Side chain choices for a minibinder against a DUF4258 protein

A lysine on a loop of the DUF4258 domain-containing protein, our target, offers a partner two kinds of chemistry: a charged tip for acidic groups and a hydrocarbon stem for nonpolar ones. Facing it is a helical minibinder of 90 residues. All structures and binding effects here are model predictions, not experimental findings.

Target sequence: MYNRILYKDHGEAKRREEELSTDEVRAILETGLILRRYPEDTPFPSSLVLGWMDEPARLGTYEKGRPIHIVTADDDEKETTWIITVYEPDPDEWIDQFRWRSRWTSKENTWRE

Starting binder: SKKKKLRKEFDKSLKKAKALLKKIKASGKGPTFEQMKELRKLQRRQAEIVEELGDEELLEKAMDIFFDANAFLMEQAGMFMGEDPEKYYR

This is the structural model for those sequences.
Amino acid sequence: MYNRILYKDHGEAKRREEELSTDEVRAILETGLILRRYPEDTPFPSSLVLGWMDEPARLGTYEKGRPIHIVTADDDEKETTWIITVYEPDPDEWIDQFRWRSRWTSKENTWRE
Amino acid sequence: SKKKKLRKEFDKSLKKAKALLKKIKASGKGPTFEQMKELRKLQRRQAEIVEELGDEELLEKAMDIFFDANAFLMEQAGMFMGEDPEKYYR
């Protein structure tokens, strides 16, 4: 994660939709748990970060507050972290305190809704 | 020239990736394993060409499709772009 953090239109819209300031996003990136690293993603290596806001969640109620997932991409050449998206993870899609993706249902041969 | 050939190949790869992503979004069922494999292959080739040419404008185009795909897959399908689709189909 780099100090220079940038947004394109979609990432900016998602941050605003989730009602998070750029400082709050930065705080999550600095203190959150890196759930996944994809160093071979192209054009940039990417990551999934989990953090918690001290506020009520919108999709459930949890002891730790409101879970937030942030998807990043790191441009190592320009020392810049891009915010791809920000969202509150759905408890029906994520298990183990939002650290692991819940399962594709083999019965429907589709992504779980 | 080599440079012109690579740029033409990049444009073709980018067009295919955009069409594939549009199809994935329209399906309502998320991507198949083969669709994810093809999308990753197209993006890898785009990145290779960007690196060879050192062309910032092409990098921006590759970034745009990569960001679009990753955002959609994580938000709608719960699948990160770099994930192995077999983890979610087993």

The binder's third helix supplies most of the starting interface. Its Glu60 and Asp64 form salt bridges with that lysine, target Lys8, while its Met63, Phe67 and Met74 cover a nonpolar surface that includes target Trp82, Ile84 and Val71. Each round mutates the working design, meaning the best binder so far. Residues belong to the binder unless marked as the target's.

In round 1, swap in Pro31Trp+Tyr89Ile and the binder is predicted to bind much like the starting design. Loop residue Pro31 only grazes target Trp111, whereas the larger tryptophan rests on target Trp104. In helix 4, position 89 moves from target Trp111 to target Arg112, and elsewhere Lys29 gains a salt bridge to target Glu93. New contacts need not bring a net gain, and neither mutation is kept.

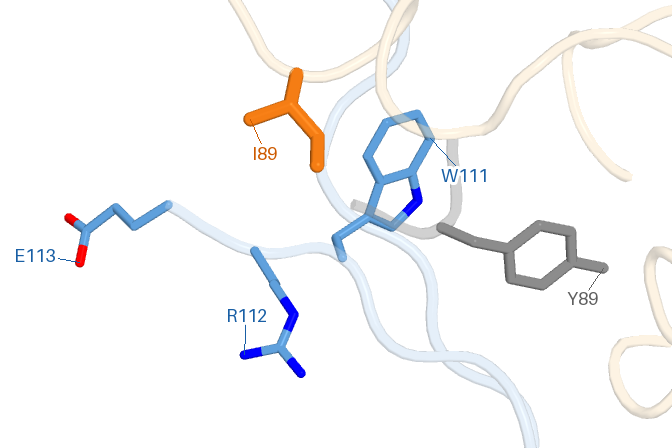
Tyr89Ile near target Trp111, Arg112 and Glu113, with the old binder laid onto the new pose, the old side chain gray, the new one orange and target residues blue. In every panel, a dashed line is a polar contact in that particular model; the text goes by what most predictions agree on, which may be fewer bonds.

In round 2, the Gln76Glu substitution is about neutral for predicted affinity. Neither the amide nor the acid at this helix 3 position holds a steady target contact, so the added charge has no evident partner. The backbone hydrogen bond from Ala77 to target Arg101 is lost at little apparent cost. Gln76 stays.

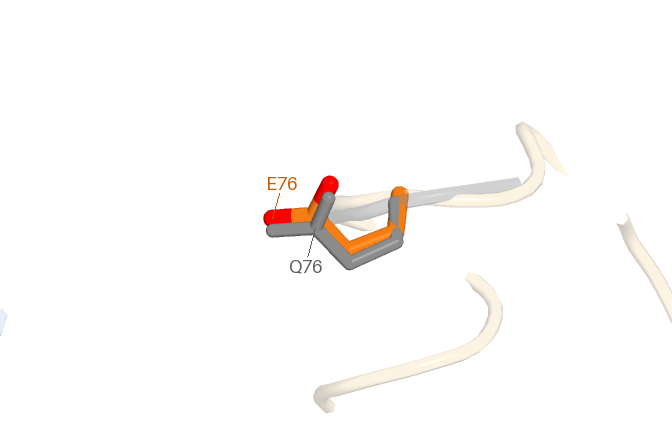
Gln76Glu, with no target residue close enough to draw.

Round 3 compares Lys87Tyr with the working design, and computed binding is essentially flat. The helix 4 lysine brushes target Trp100, and the tyrosine finds no lasting partner. Gly82 gains a backbone hydrogen bond to target Asp41 and Tyr88 settles on target Trp104, while Ala77 and Tyr89 lose their contacts. These changes may cancel, and Lys87 stays.

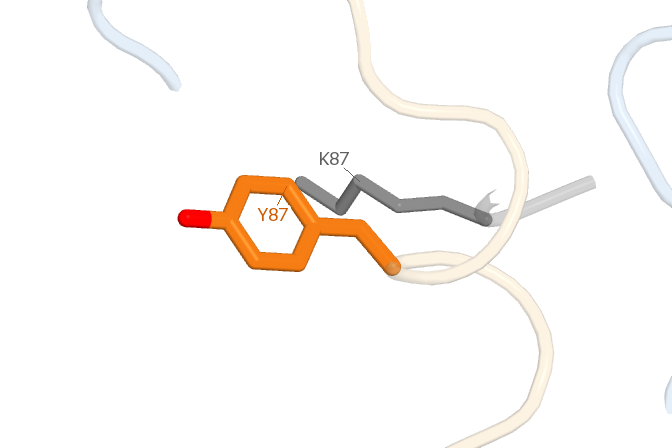
Lys87Tyr, with the old binder laid onto the new pose and no target residue near enough to draw.

With Phe80Val+Tyr88Glu in place in round 4, the target is predicted to be engaged about as well as before. Loop residue Phe80 spans target Tyr38, Ser46 and Val71, of which valine reaches only Tyr38. Position 88 gives up a glancing contact with target Arg101, and Asn70 gains a hydrogen bond to target Asp41. The ring at 80 appears dispensable, though the pair is not kept.

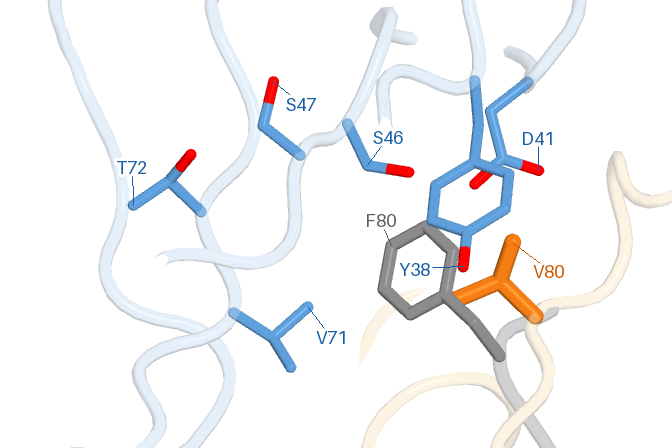
Phe80Val beside target Tyr38, Asp41, Ser46 and Val71.

In round 5, swap in Met63Pro+Ala77Met+Gly78Glu and the predicted result is a far weaker binder. Beforehand, Met63 lies against target Phe44 and Trp82, and the backbones of Ala77 and Gly78 hydrogen-bond to target Arg101. The variant cannot be placed reliably, so its contacts are unknown. Proline lacks the amide hydrogen a helix needs and plausibly disrupts helix 3, but any of the three could contribute. All are dropped.

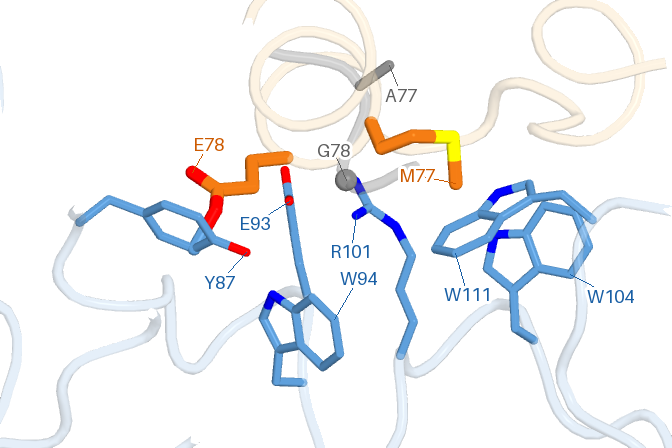
Gly78Glu and Ala77Met near target Trp94, Arg101, Trp104 and Trp111.

In round 6, the Ala71Phe+Tyr89Val substitutions greatly reduce predicted affinity. Ala71, in helix 3, normally sits against target Thr85, and Tyr89 against target Trp111, but the variant has no dependable binding geometry. Since the similar isoleucine is tolerated at 89 in round 1, the likelier problem is a ring forced into space that suits a methyl group. The working design stands.

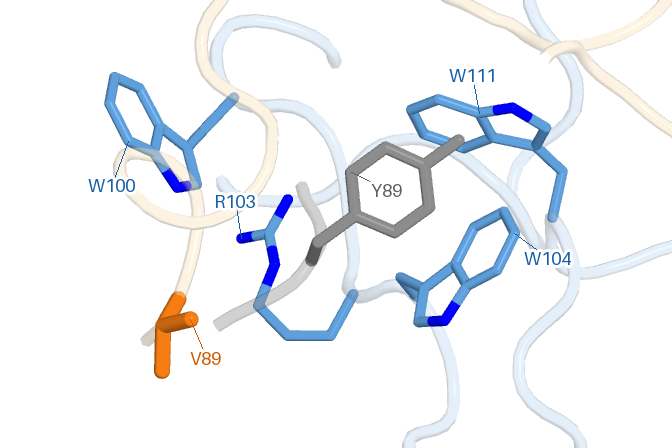
Tyr89Val laid onto the earlier design's pose, near target Trp100, Arg103, Trp104 and Trp111.

Round 7 sets Glu75Lys+Phe80Ser+Gly82Leu against the working design, and the computed outcome is negative for binding. Glu75, in helix 3, hydrogen-bonds to target His10 and Thr85 and lies along target Lys14. Lysine rests on target Tyr87, loses those bonds and brings like charge near target Lys14. In the loop, Ser80 hydrogen-bonds to target Asp41 and Leu82 leans on it. Charge reversal is a reasonable suspect, though not isolated, and the set is discarded.

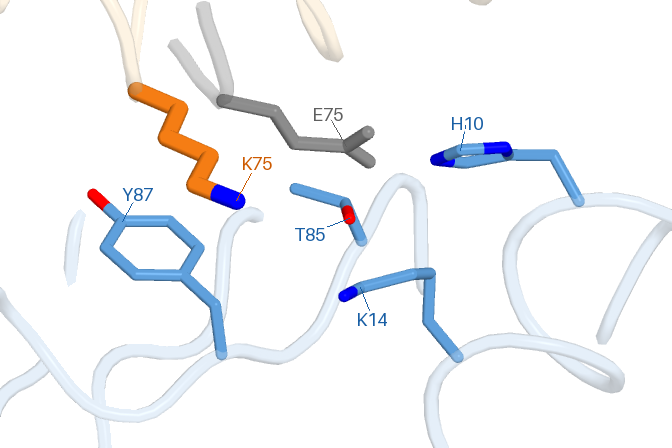
Glu75Lys among target His10, Lys14, Thr85 and Tyr87.

With Asp64Tyr+Ala71Tyr in place in round 8, modelled engagement is far worse than with the working design. No trustworthy pose emerges, so we reason from the old contacts. Tyrosine at 64 cannot supply the charge that pairs with target Lys8, and tyrosine at 71 probably crowds target Thr85. Neither is kept.

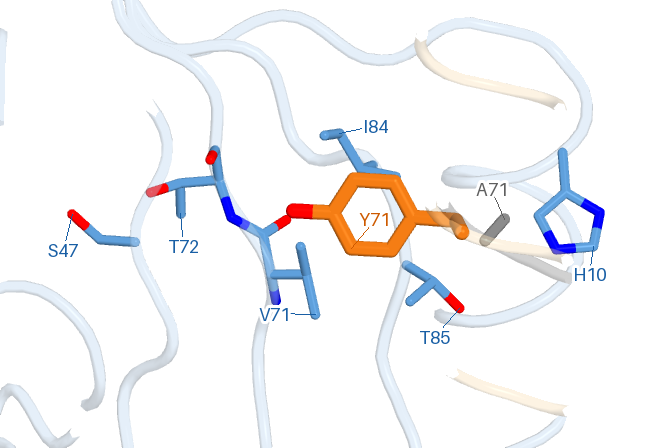
Ala71Tyr laid onto the earlier design's pose, near target His10, Val71, Ile84 and Thr85.

In round 9, swap in Asn70Tyr+Ala71Phe+Gly82Lys and the binder is expected to end up much weaker. Asn70 and Ala71 originally lie on the neighbouring target strand residues Ile84 and Thr85, while Gly82 skims target Tyr38 and Asp41. The variant's placement is uncertain, and it is set aside. Rounds 6, 8 and 9 share an aromatic residue at 71, which suggests crowding, although each includes other mutations.

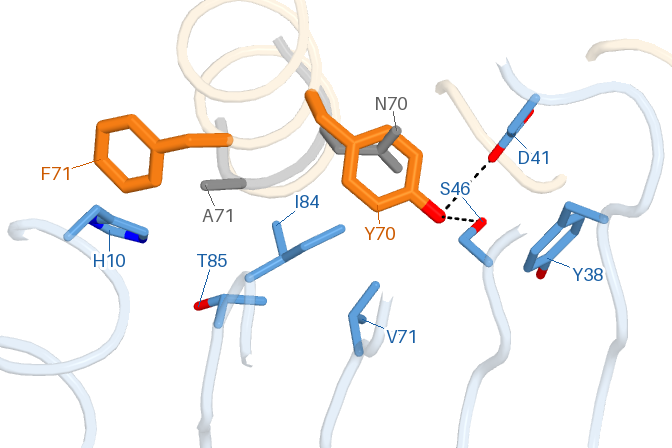
Asn70Tyr and Ala71Phe near target Asp41, Val71, Ile84 and Thr85.

In round 10, the Lys18Glu+Gln76Glu+Tyr89Phe substitutions leave predicted affinity about the same. Position 18, in helix 1, and position 76 have no stable target contact before or after. The ring at 89 trades target Trp111 for target Trp104, plausibly an even exchange, and Arg90 adds a backbone hydrogen bond to target Arg103. Nothing is carried forward.

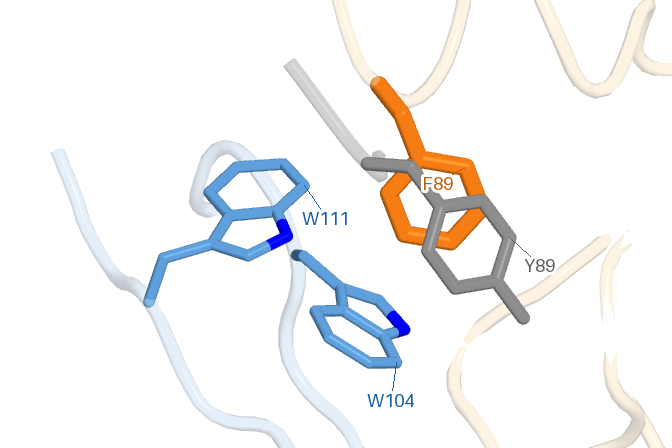
Tyr89Phe with target Trp104 and Trp111.

Round 11 compares Ala62Leu+Phe80Ala+Tyr88Gln with the working design, and the computed outcome is positive for binding. In helix 3, Ala62 hardly reaches target Pro43, whereas leucine sits against its nonpolar ring. Ala80 retains contact with target Tyr38 alone, nearby Gly82 gains a backbone hydrogen bond to target Asp41, and the Gln88 amide suits a new hydrogen bond with target Arg103. The credit cannot be divided, and all three enter the working design.

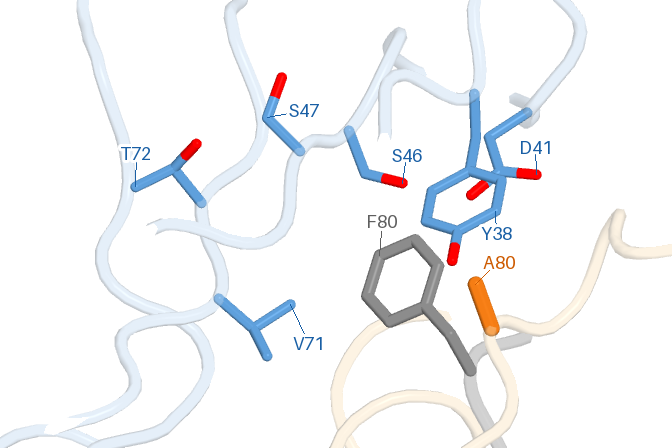
Phe80Ala beside target Tyr38, Asp41, Ser46 and Val71.

With Ala77Tyr in place in round 12, the target is predicted to be engaged better than by the updated working design. At the end of helix 3, alanine touches target Trp111, while tyrosine lies against target Trp104. A broader aromatic contact may explain the gain, even as Met74 leaves target Leu48 and Gln88 leaves target Arg103. Here a single mutation earns the credit, and it is kept.

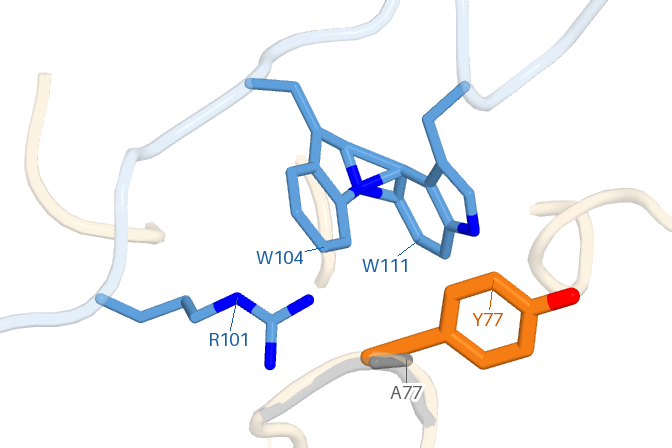
Ala77Tyr with target Arg101, Trp104 and Trp111.

In round 13, swap in Thr32Val+Glu83Phe+Arg90Ala and predicted binding roughly matches the working design. Loop position 32 has no steady partner either way. Glu83 hydrogen-bonds to target Tyr38, which phenylalanine merely grazes, while Ala90 removes a positive charge close to target Arg103. Relief of repulsion may offset the lost bond. The set is not adopted.

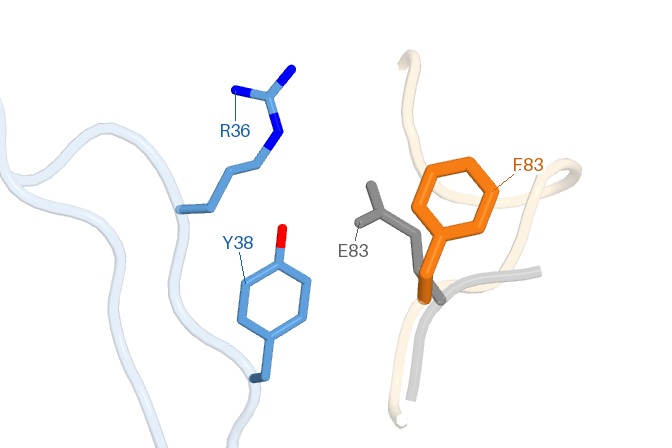
Glu83Phe near target Arg36 and Tyr38.

In round 14, the Gln88Tyr substitution is roughly neutral for computed affinity. By now Gln88 has no persistent contact, and the restored tyrosine only skims target Tyr38 and Trp111. This position seems to matter little in the present design, and glutamine remains.

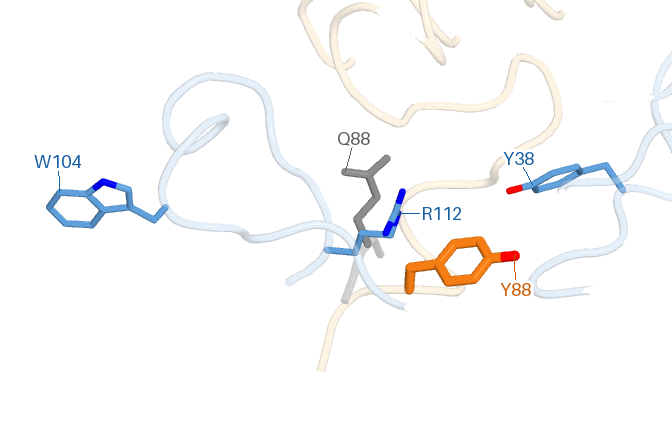
Gln88Tyr near target Tyr38, Trp104 and Arg112.

Round 15 weighs Glu86His against the working design, and computed binding is about level. The helix 4 glutamate has no regular partner, and histidine makes only marginal contact with target Trp111. Met74 regains target Leu48 without evident benefit, so Glu86 stays.

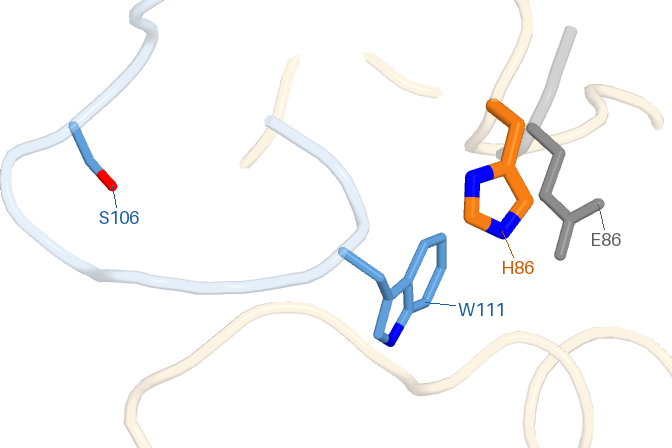
Glu86His near target Ser106 and Trp111.

With Leu62Phe+Tyr89Phe in place in round 16, the target is predicted to be engaged better than by the working design. Phe62 covers target Thr42 as well as Pro43, while position 89 goes from resting on target Trp100 to brushing target Asn109. The pose shifts: Phe66 leaves target Asp41, Thr42 and Pro43, and Gln43 hydrogen-bonds to target Asp41 and the target Thr42 backbone. The larger ring at 62 may fit this loop better, but the mutations are not separated. Both are kept.

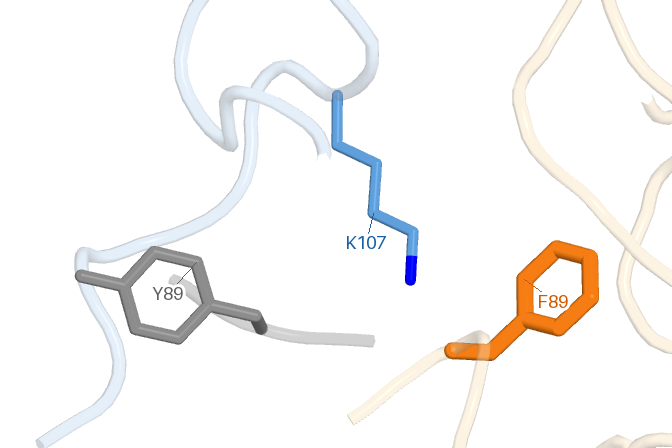
Tyr89Phe near target Lys107, with the old binder laid onto the new pose.

The best design overall carries Ala62Phe+Ala77Tyr+Phe80Ala+Tyr88Gln+Tyr89Phe. It is predicted to bind far better than the start, and its interface is modelled with confidence.

Final binder: SKKKKLRKEFDKSLKKAKALLKKIKASGKGPTFEQMKELRKLQRRQAEIVEELGDEELLEKFMDIFFDANAFLMEQYGMAMGEDPEKQFR

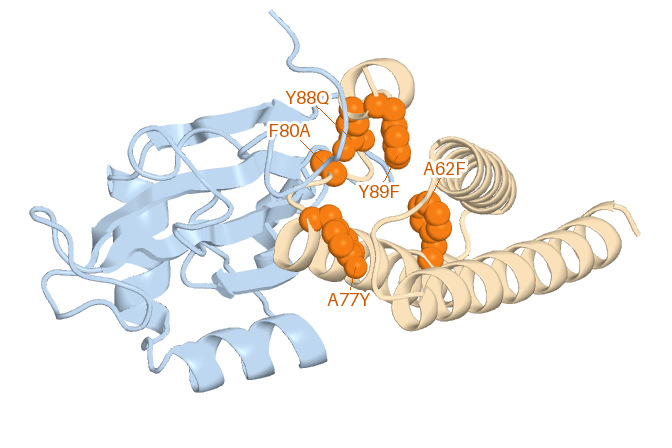
The whole final complex, with the target pale blue, the binder pale orange and side chains that differ from the start as orange spheres.

For this target, the predictions favor a helix with a nonpolar face flanked by acids. Leu59, Met63, Phe67 and Met74 cover the target's hydrophobic loop and strand residues. Glu60 and Asp64 pair with target Lys8, Glu56 pairs with target Lys78, and Glu75 hydrogen-bonds to target His10 and Thr85. The amides of Gln43 and Asn70 serve target Asp41. These roles rest mainly on modelled contacts, since none of these positions is varied alone.

The predictions also favor tyrosine at 77, although its contact with target Trp104 is absent from the final pose, where its backbone bonds to target Arg101. Combined mutations point to a large nonpolar side chain at 62, against target Pro43, and a small one at 71, against target Thr85. Alanine suffices at 80, and helix 4 tolerates varied residues. The features to avoid, each inferred from variants with several changes, are an aromatic ring at 71, proline at 63, loss of the acid at 64 and positive charge at 75.